The target is a DUF982 domain-containing protein from Phyllobacteriaceae, or possibly one domain of it.

Target sequence: MAGEAAVQFSVSVWVRDGEIGVSPISTVEEALAFIKEWPVDKRGPLYFVASNSLESAVSKSIAADEARARFMDFCDEAGVLAEGRIAL

Starting nanobody, numbered sequentially along the chain: QVQLQESGGGLVQAGGSLRLSCAAAGRTDSINYQGWFRQAPGKEREFVGLMLISTGSINYADSVKGRFIISRDNAKNTVYLQMNSLKPEDTAVYYCAAYWRDSVMGRWIFYWGQGTQVTVSS

Here is the predicted structure of the unmutated complex.
């Protein structure tokens, strides 16, 4: 198996993917990939909190679900948190 | 409403230390994060660090990790920034910040203090 196993969230975070799509983010590594692509000029304060927390979860300095919470705060600030039902 | 008051800025030589304070007053029980940003002349405000109040967990900018320490006195609703090994690049106005989720408005509210000048001479 290549690399270490992905660090799982206990519950996925659903994010908006375009105008009507939603995508699940289920691991710390997926969340990092998502946040890395966030435009520099749109990075609010919670971007940095989420980025640092996710990196800490990769190194296992904090629990994955703690980083999940910080990532959700960022997604909410950024307007990409898809609450409730998955869009169909 | 939340009121933030910074203090402790000043002039210091490179390699020196300063401690900033930020007292929060008003409706402080709704604050989710409290911490510090800074703005150097001609630059945009830069993240320094934020503490998640509920757990005490702190996130720092890479440029200050290992040199700056955020701490909190919960009884006084006061957050501190201990700045060590200061460099001329740390010269900026330092702003205390508070951040919370307004469930009525469905958005995050970000509030700055007045700022305190830190000048690091070479």
């Amino acid at each position: 198996m290549a690399g270490e196993a992905a660090v799982q969230f206990s519950v996925s975070v659903w994010v908006r993917d375009g105008e009507i799509g939603v995508s699940p983010i289920s691991t710390v590594e997926e969340a990092l990939a998502f946040i890395k692509e966030w435009p520099v000029d749109k990075r609010g304060p919670l971007y940095f909190v989420a980025s640092n927390s996710l990196e800490s979860a990769v190194s296992k300095s904090i629990a994955a679900d703690e980083a999940r919470a910080r990532f959700m705060d960022f997604c909410d600030e950024a307007g990409v948190l898809a609450e409730g039902r998955i869009a169909l | 409403q939340v009121q933030l008051q910074e203090s402790g800025g000043g002039l210091v030589q490179a390699g020196g230390s300063l401690r900033l304070s930020c007292a929060a007053a008003g409706r402080t029980d709704s604050i989710n994060y409290q911490g510090w940003f800074r703005q150097a002349p001609g630059k945009e405000r830069e993240f320094v660090g934020l503490m998640l109040i509920s757990t005490g967990s702190i996130n720092y900018a890479d440029s200050v990790k290992g040199r700056f320490i955020i701490s909190r006195d919960n009884a006084k609703n006061t957050v501190y920034l201990q700045m060590n090994s200061l460099k001329p690049e740390d010269t900026a106005v330092y702003y205390c910040a508070a951040y919370w989720r307004d469930s009525v408005m469905g958005r995050w509210i970000f509030y700055w203090g007045q700022g305190t000048q830190v000048t690091v001479s070479s």

Every structure and binding effect described here is predicted by computation, not measured.

The first variant is Y33->E + T55->H. The binder's Y33, in CDR1, rests against target L46 and V49 and hydrogen-bonds to R70 and D73, while its T55, in CDR2, has no steady partner. The predicted effect on binding is strongly detrimental, and the variant cannot be placed on the target with confidence. Glutamate probably suits position 33 poorly because it removes a ring from a hydrophobic patch and brings negative charge toward target D73, although H55 may contribute.

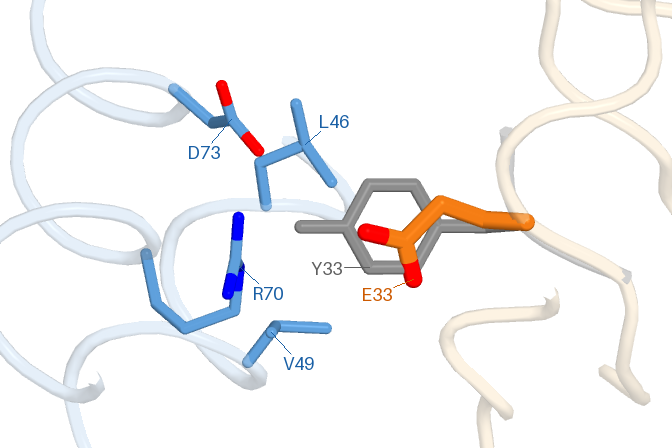
Y33->E is shown with target L46, V49, R70 and D73, with the old side chain in gray, the new one in orange and the target residues in blue. Dashes in these pictures mark polar contacts in a single prediction; a bond that most other predictions lack is treated as absent in the text.

L50->M + N59->Q lengthens two CDR2 side chains. Both original residues touch target V49, and N59 also meets target N52. Against the parent, meaning the best design so far, the pair is predicted to make a poorer binder. No reliable binding geometry emerges. The fit around target V49 may be sensitive even to conservative changes, but neither mutation can be singled out.

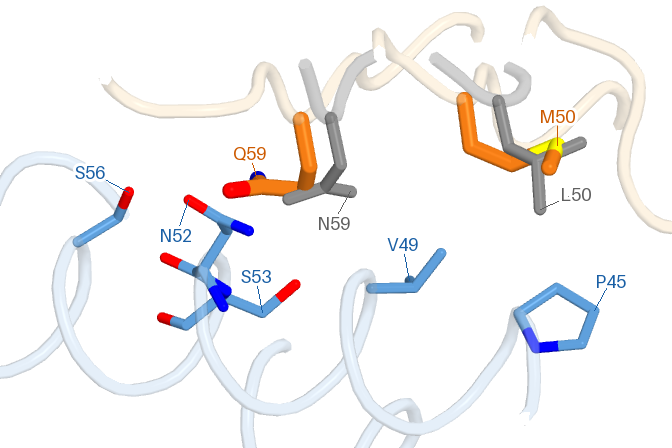
L50->M and N59->Q are shown with target P45, V49, N52, S53 and S56.

Here Y99->E + W108->N is examined, in CDR3. Y99 lies against target P45, L46 and E77 and hydrogen-bonds to E77, while W108 covers target L46, D73, D76 and E77 and hydrogen-bonds to D76. Predicted binding is greatly diminished, and the complex has no dependable arrangement. The likely causes are the loss of aromatic cover over target L46 and the arrival of a carboxylate beside an already acidic surface.

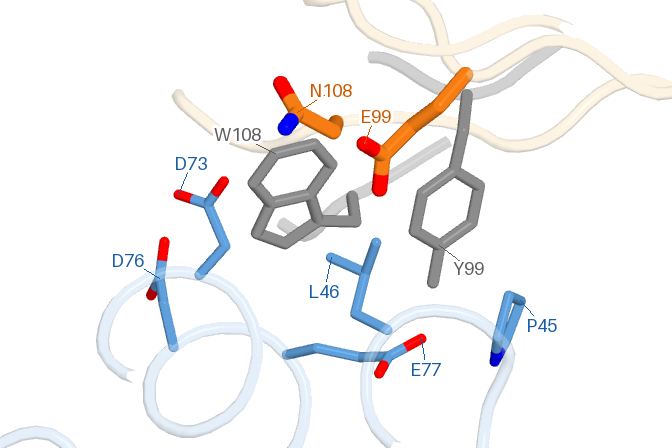
Y99->E and W108->N are shown with target P45, L46, D73, D76 and E77.

Y33->D + L52->A replaces the tyrosine that spans target L46, V49, R70 and D73, along with a CDR2 leucine that leans on target R70. The computed effect on binding is highly unfavorable, and the binder's position becomes uncertain. Both new side chains are much smaller and presumably leave target surface uncovered, and the aspartate may also repel target D73.

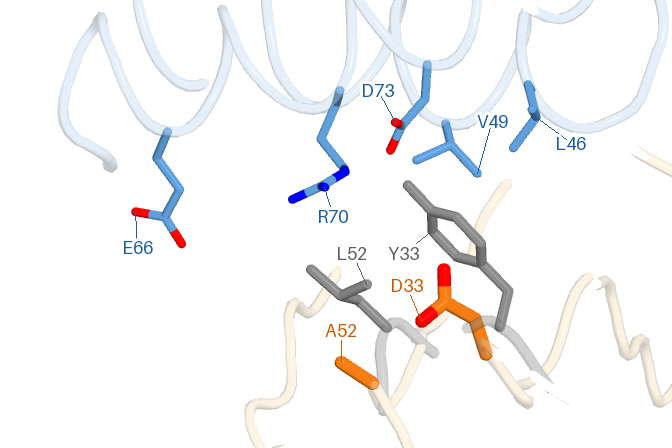
Y33->D and L52->A are shown with target L46, V49, E66, R70 and D73.

Y33->S + L50->M + T55->F changes the same tyrosine, the leucine beside target V49 and the threonine that lacks a steady contact. Relative to the parent, the result is predicted to be a poorer binder, again without a trustworthy placement. The penalty is smaller than in the variants with an acid at position 33. That would fit a cost for negative charge on top of losing the ring, but the accompanying mutations differ, so the comparison is only suggestive.

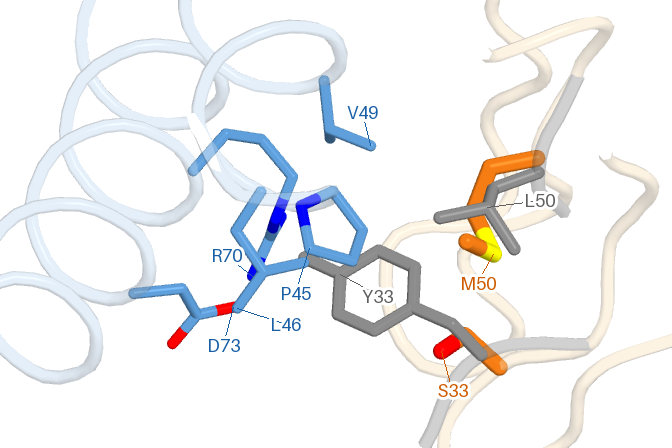
Y33->S and L50->M are shown with target P45, L46, V49, R70 and D73.

Y99->L is examined alone, removing the CDR3 ring that touches target P45, L46 and E77 and its hydrogen bond to E77. Predicted binding is essentially unaffected, and the parent keeps Y99. Leucine retains the contacts with target P45 and L46 but gives up E77. Hydrophobic cover therefore seems to be the main job of this position. A hydrogen bond can add little when water could satisfy both partners instead.

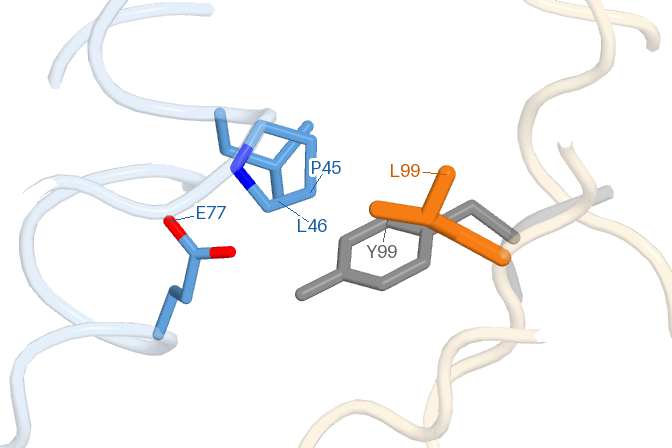
Y99->L is shown with target P45, L46 and E77.

S57->I + F110->M alters a CDR2 serine with no steady target contact and a CDR3 phenylalanine that sits against target P45. The predicted effect on binding is strongly favorable, and this variant becomes the parent. I57 now reaches target E66, while M110 maintains the contact with P45. Isoleucine may bury the nonpolar stem of the glutamate, and flexible methionine may fit the proline ring more closely. The gain belongs to the pair, since the two arrive together.

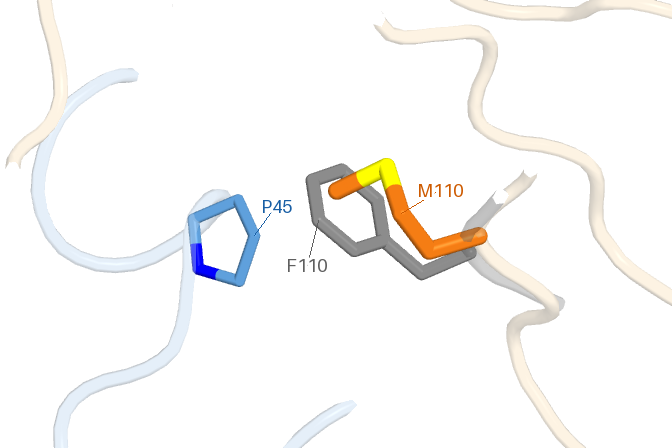
F110->M is shown with target P45.

W108->H shrinks the CDR3 ring that, in the new parent, lies over target L46, D73 and E77 and hydrogen-bonds to D76. Against that parent, it is predicted to leave a far poorer binder, with no well-defined bound position. Histidine is also aromatic and can donate a hydrogen bond, so the result suggests that the site depends on the breadth and reach of the indole.

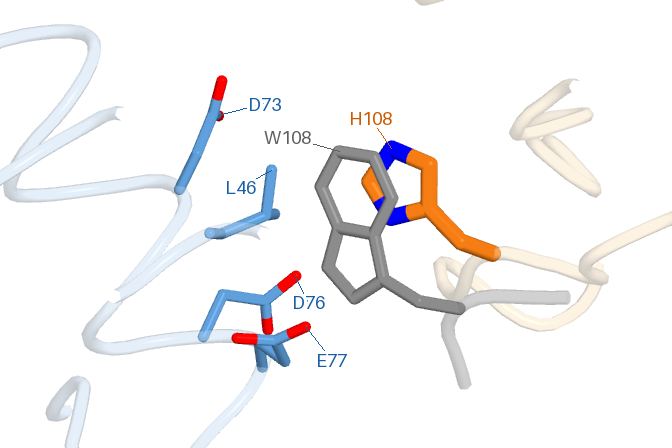
W108->H is shown with target L46, D73, D76 and E77.

Next W100->V is examined, at a CDR3 position that makes no lasting contact with the target. Predicted binding is enhanced, and V100 is carried forward. Valine makes no lasting contact either, so the interface contacts do not explain the gain. An influence on the shape of the loop is one possibility.

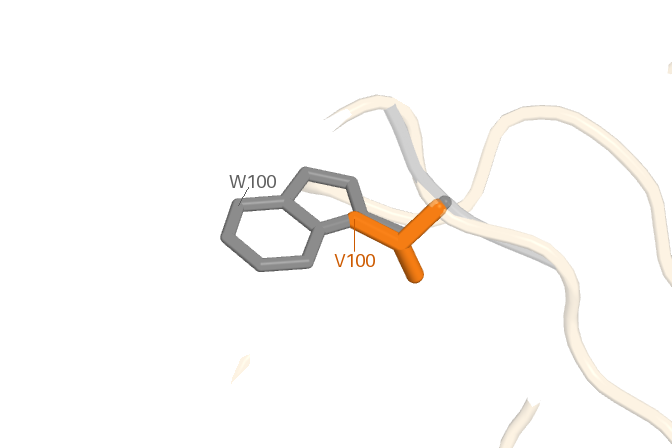
W100->V is shown, with no target residue near enough to be drawn.

L52->Y + I58->P + M105->L changes the CDR2 leucine against target R70 and two residues with no steady partner, I58 in CDR2 and M105 in CDR3. The effect on modelled binding is favorable, and all three mutations pass into the parent. Y52 stays against target R70, P58 and L105 remain out of steady contact, and the binder's Y33 now presses against target R70 and D73 as well as hydrogen-bonding to them. An aromatic face suits the flat, cationic end of an arginine, and proline may stiffen CDR2, but the individual contributions are unresolved.

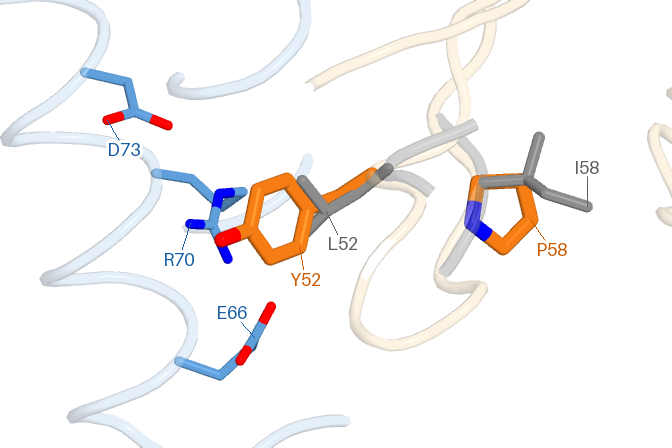
L52->Y and I58->P are shown with target E66, R70 and D73.

M110->E puts a charge in place of the CDR3 methionine that rests on target P45. Compared with the parent, the variant is expected to be a much poorer binder. Glutamate only grazes the proline. Phenylalanine and methionine both make good contact here, which points to a need for nonpolar surface: a proline ring offers a carboxylate nothing in return for the water it would have to shed.

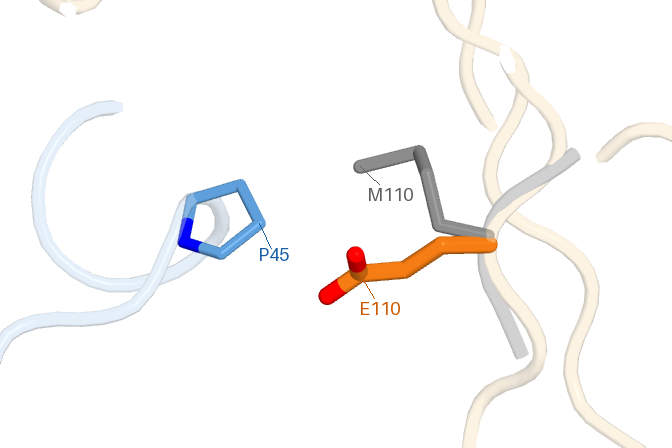
M110->E is shown with target P45.

Here Y52->L + N59->Y + R101->Y is examined. In the parent, Y52 meets target R70, N59 touches target V49 and N52 and hydrogen-bonds to S53, and R101 in CDR3 forms a salt bridge with target D76. Predicted binding is diminished. L52 still touches target R70, Y59 spreads over target V49, N52, S53 and R70 without the hydrogen bond, and Y101 touches target D76 without the charge pairing. Elsewhere, the binder's Y33 no longer presses on D73, its I57 leaves E66, and its W108 loses the hydrogen bond to D76. Lost polar interactions and a looser overall fit probably outweigh the wider contact at position 59.

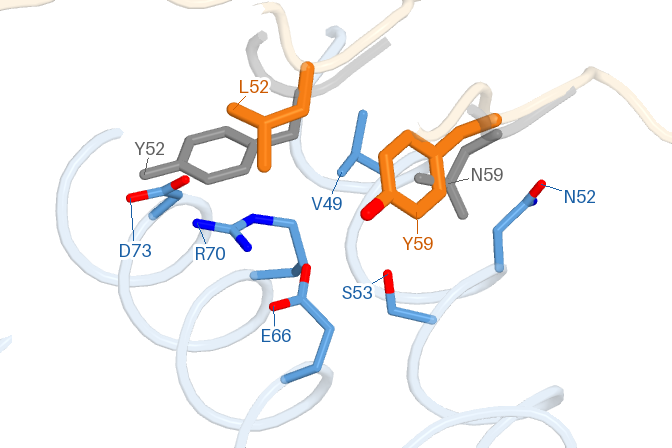
Y52->L and N59->Y are shown with target V49, N52, S53, E66, R70 and D73.

Y33->F + Y99->D + R101->G removes the hydroxyl that bonds to target R70 and D73, the ring over target P45, L46 and E77, and the salt bridge to target D76. The predicted effect on binding is severely detrimental, and no convincing complex forms. Unlike leucine, aspartate at position 99 offers little hydrophobic cover, and together with the loss of arginine it makes CDR3 more negative opposite an acidic surface. These changes could account for the result, so the value of the Y33 hydroxyl itself remains unknown.

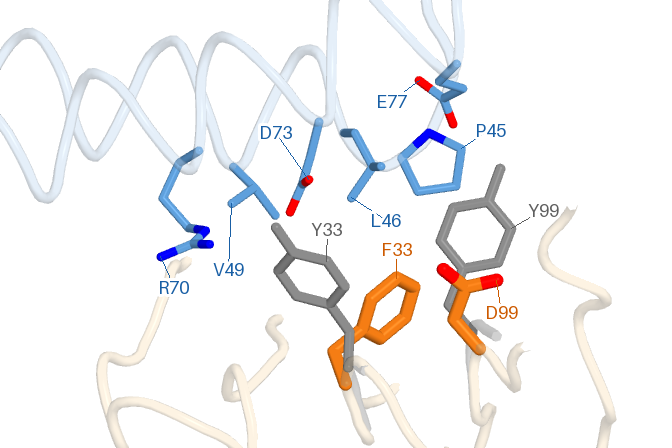
Y33->F and Y99->D are shown with target P45, L46, V49, R70, D73 and E77.

Y52->F takes the hydroxyl off the CDR2 ring that lies against target R70. Against the parent, it is predicted to leave the binder about unchanged, and Y52 is retained. Phenylalanine makes the same contact, which suggests that whatever this position contributes comes from the ring and needs no hydroxyl.

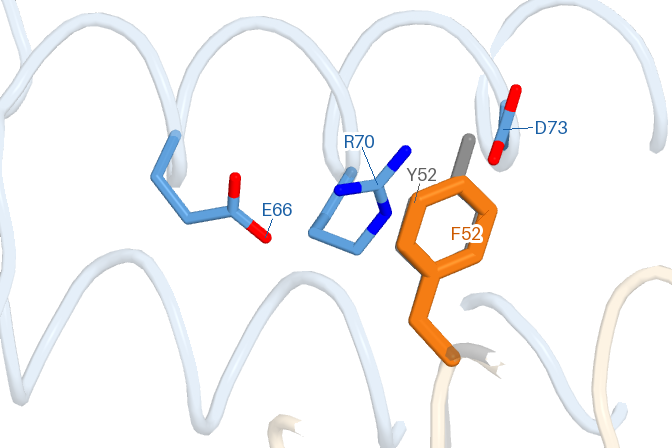
Y52->F is shown with target E66, R70 and D73.

N59->R is examined on its own, replacing the CDR2 asparagine that sits against target V49 and N52 and hydrogen-bonds to S53. Computed binding is diminished. Yet arginine touches target V49, N52, S53 and I62 and hydrogen-bonds to N52, S53 and S56, so the contacts alone do not explain the loss. Immobilizing a long, charged side chain and stripping away its water may cost more than these neutral partners repay.

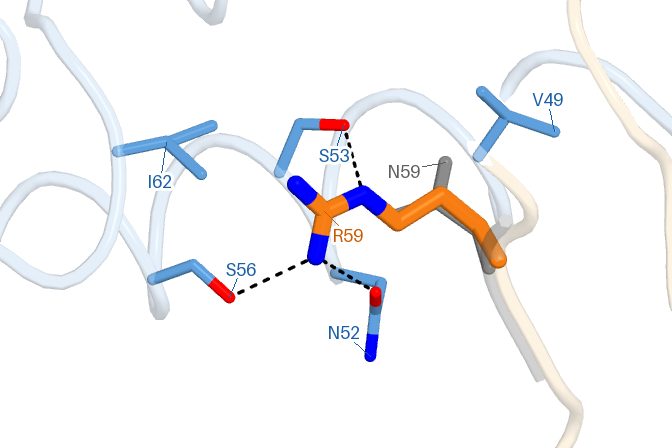
N59->R is shown with target V49, N52, S53, S56 and I62.

T55->S + N59->M trims a CDR2 threonine that now just brushes target E66 and replaces the same asparagine beside target V49, N52 and S53. The predicted effect on binding is detrimental. S55 is as marginal a contact as the threonine, while M59 touches target V49, N52 and R70 but loses the hydrogen bond to S53. Position 59 is the likelier cause, in keeping with a preference for a compact polar residue, although the serine cannot be excluded.

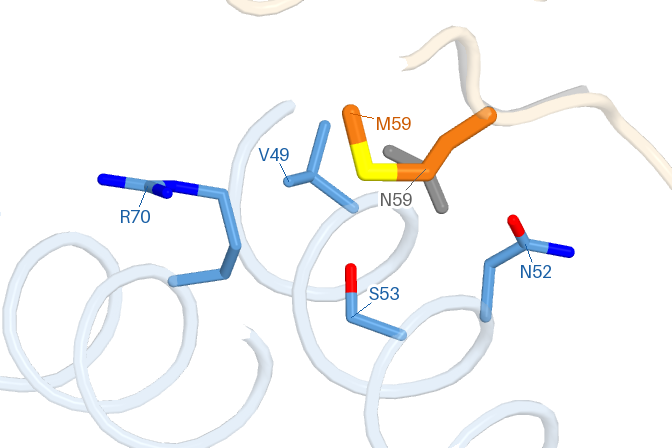
N59->M is shown with target V49, N52, S53 and R70.

I57->L moves the branch point of the CDR2 side chain that lies against target E66. The variant is predicted to bind about as well as the parent, which keeps I57. Leucine holds the E66 contact and also reaches target I62, with no evident benefit. This part of the interface appears to accept either aliphatic shape.

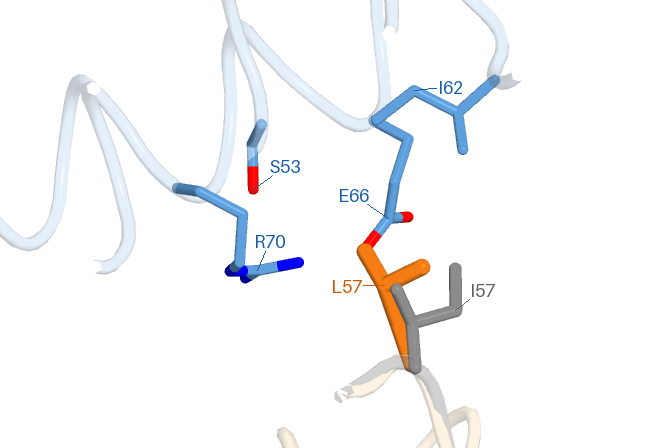
I57->L is shown with target S53, I62, E66 and R70.

Here Y52->E + N59->Q is examined, exchanging the ring against target R70 and lengthening the amide that meets target V49, N52 and S53. Predicted binding is sharply diminished. Q59 preserves the asparagine's contacts, including the hydrogen bond. E52 forms a salt bridge with target R70 but also lies close to the like charge of target D73, and the binder's Y33 no longer presses against R70. Repulsion and lost packing probably outweigh the new ion pair, though the longer amide may share the blame. An arginine with an acidic neighbor is not necessarily a good site for another acid.

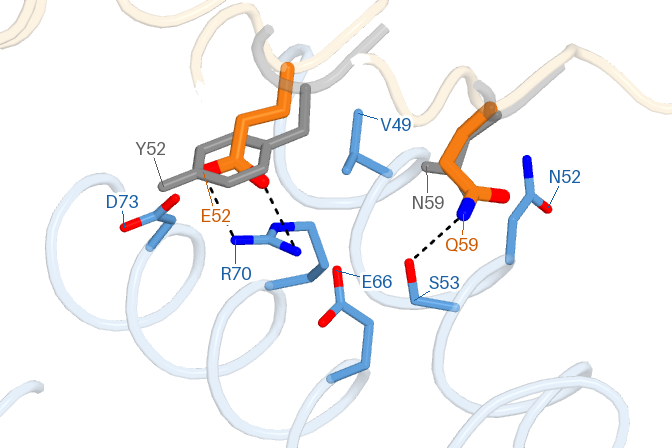
Y52->E and N59->Q are shown with target V49, N52, S53, E66, R70 and D73.

The best design overall carries L52->Y + S57->I + I58->P + W100->V + M105->L + F110->M. It is predicted to bind far better than the starting nanobody, and its interface is modelled with confidence.

Final sequence: QVQLQESGGGLVQAGGSLRLSCAAAGRTDSINYQGWFRQAPGKEREFVGLMYISTGIPNYADSVKGRFIISRDNAKNTVYLQMNSLKPEDTAVYYCAAYVRDSVLGRWIMYWGQGTQVTVSS

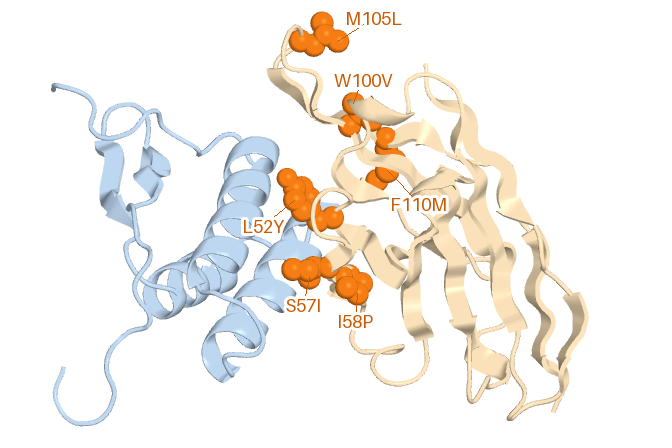
The whole final complex is shown with the target in pale blue, the binder in pale orange and the side chains that differ from the start as orange spheres.

The target presents a helical surface in which a nonpolar patch, formed by P45, L46, F48 and V49, adjoins R70 and the acidic residues E66, D73, D76 and E77. The predictions favor a binder that spans both regions with large aromatic side chains able to form hydrogen bonds. Tryptophan at binder position 108 is the clearest case, since even histidine is a poor substitute. Tyrosine at 33 appears to play a similar part, as every variant lacking it fares worse, though always in company with other mutations. The binder's R101 supplies a complementary charge for target D76.

Over the nonpolar patch, the predictions favor hydrophobic cover: tyrosine or leucine at binder position 99 and a nonpolar residue such as methionine at 110. The binder's F37, F47 and L50 complete this cover, and the backbone of its Y60 hydrogen-bonds to target N52. In CDR2, the preferred designs have tyrosine or phenylalanine at 52 against target R70, isoleucine or leucine at 57 against target E66, and the short asparagine at 59. Valine is favored over tryptophan at binder position 100, although neither makes steady contact with the target.

The predictions disfavor glutamate at binder position 110 and, on the evidence of combined mutations, acidic residues at 33, 52 and 99. They also disfavor shrinking the side chains at 33 and 108 or lengthening the one at 59, even when the longer residue reaches more of the target.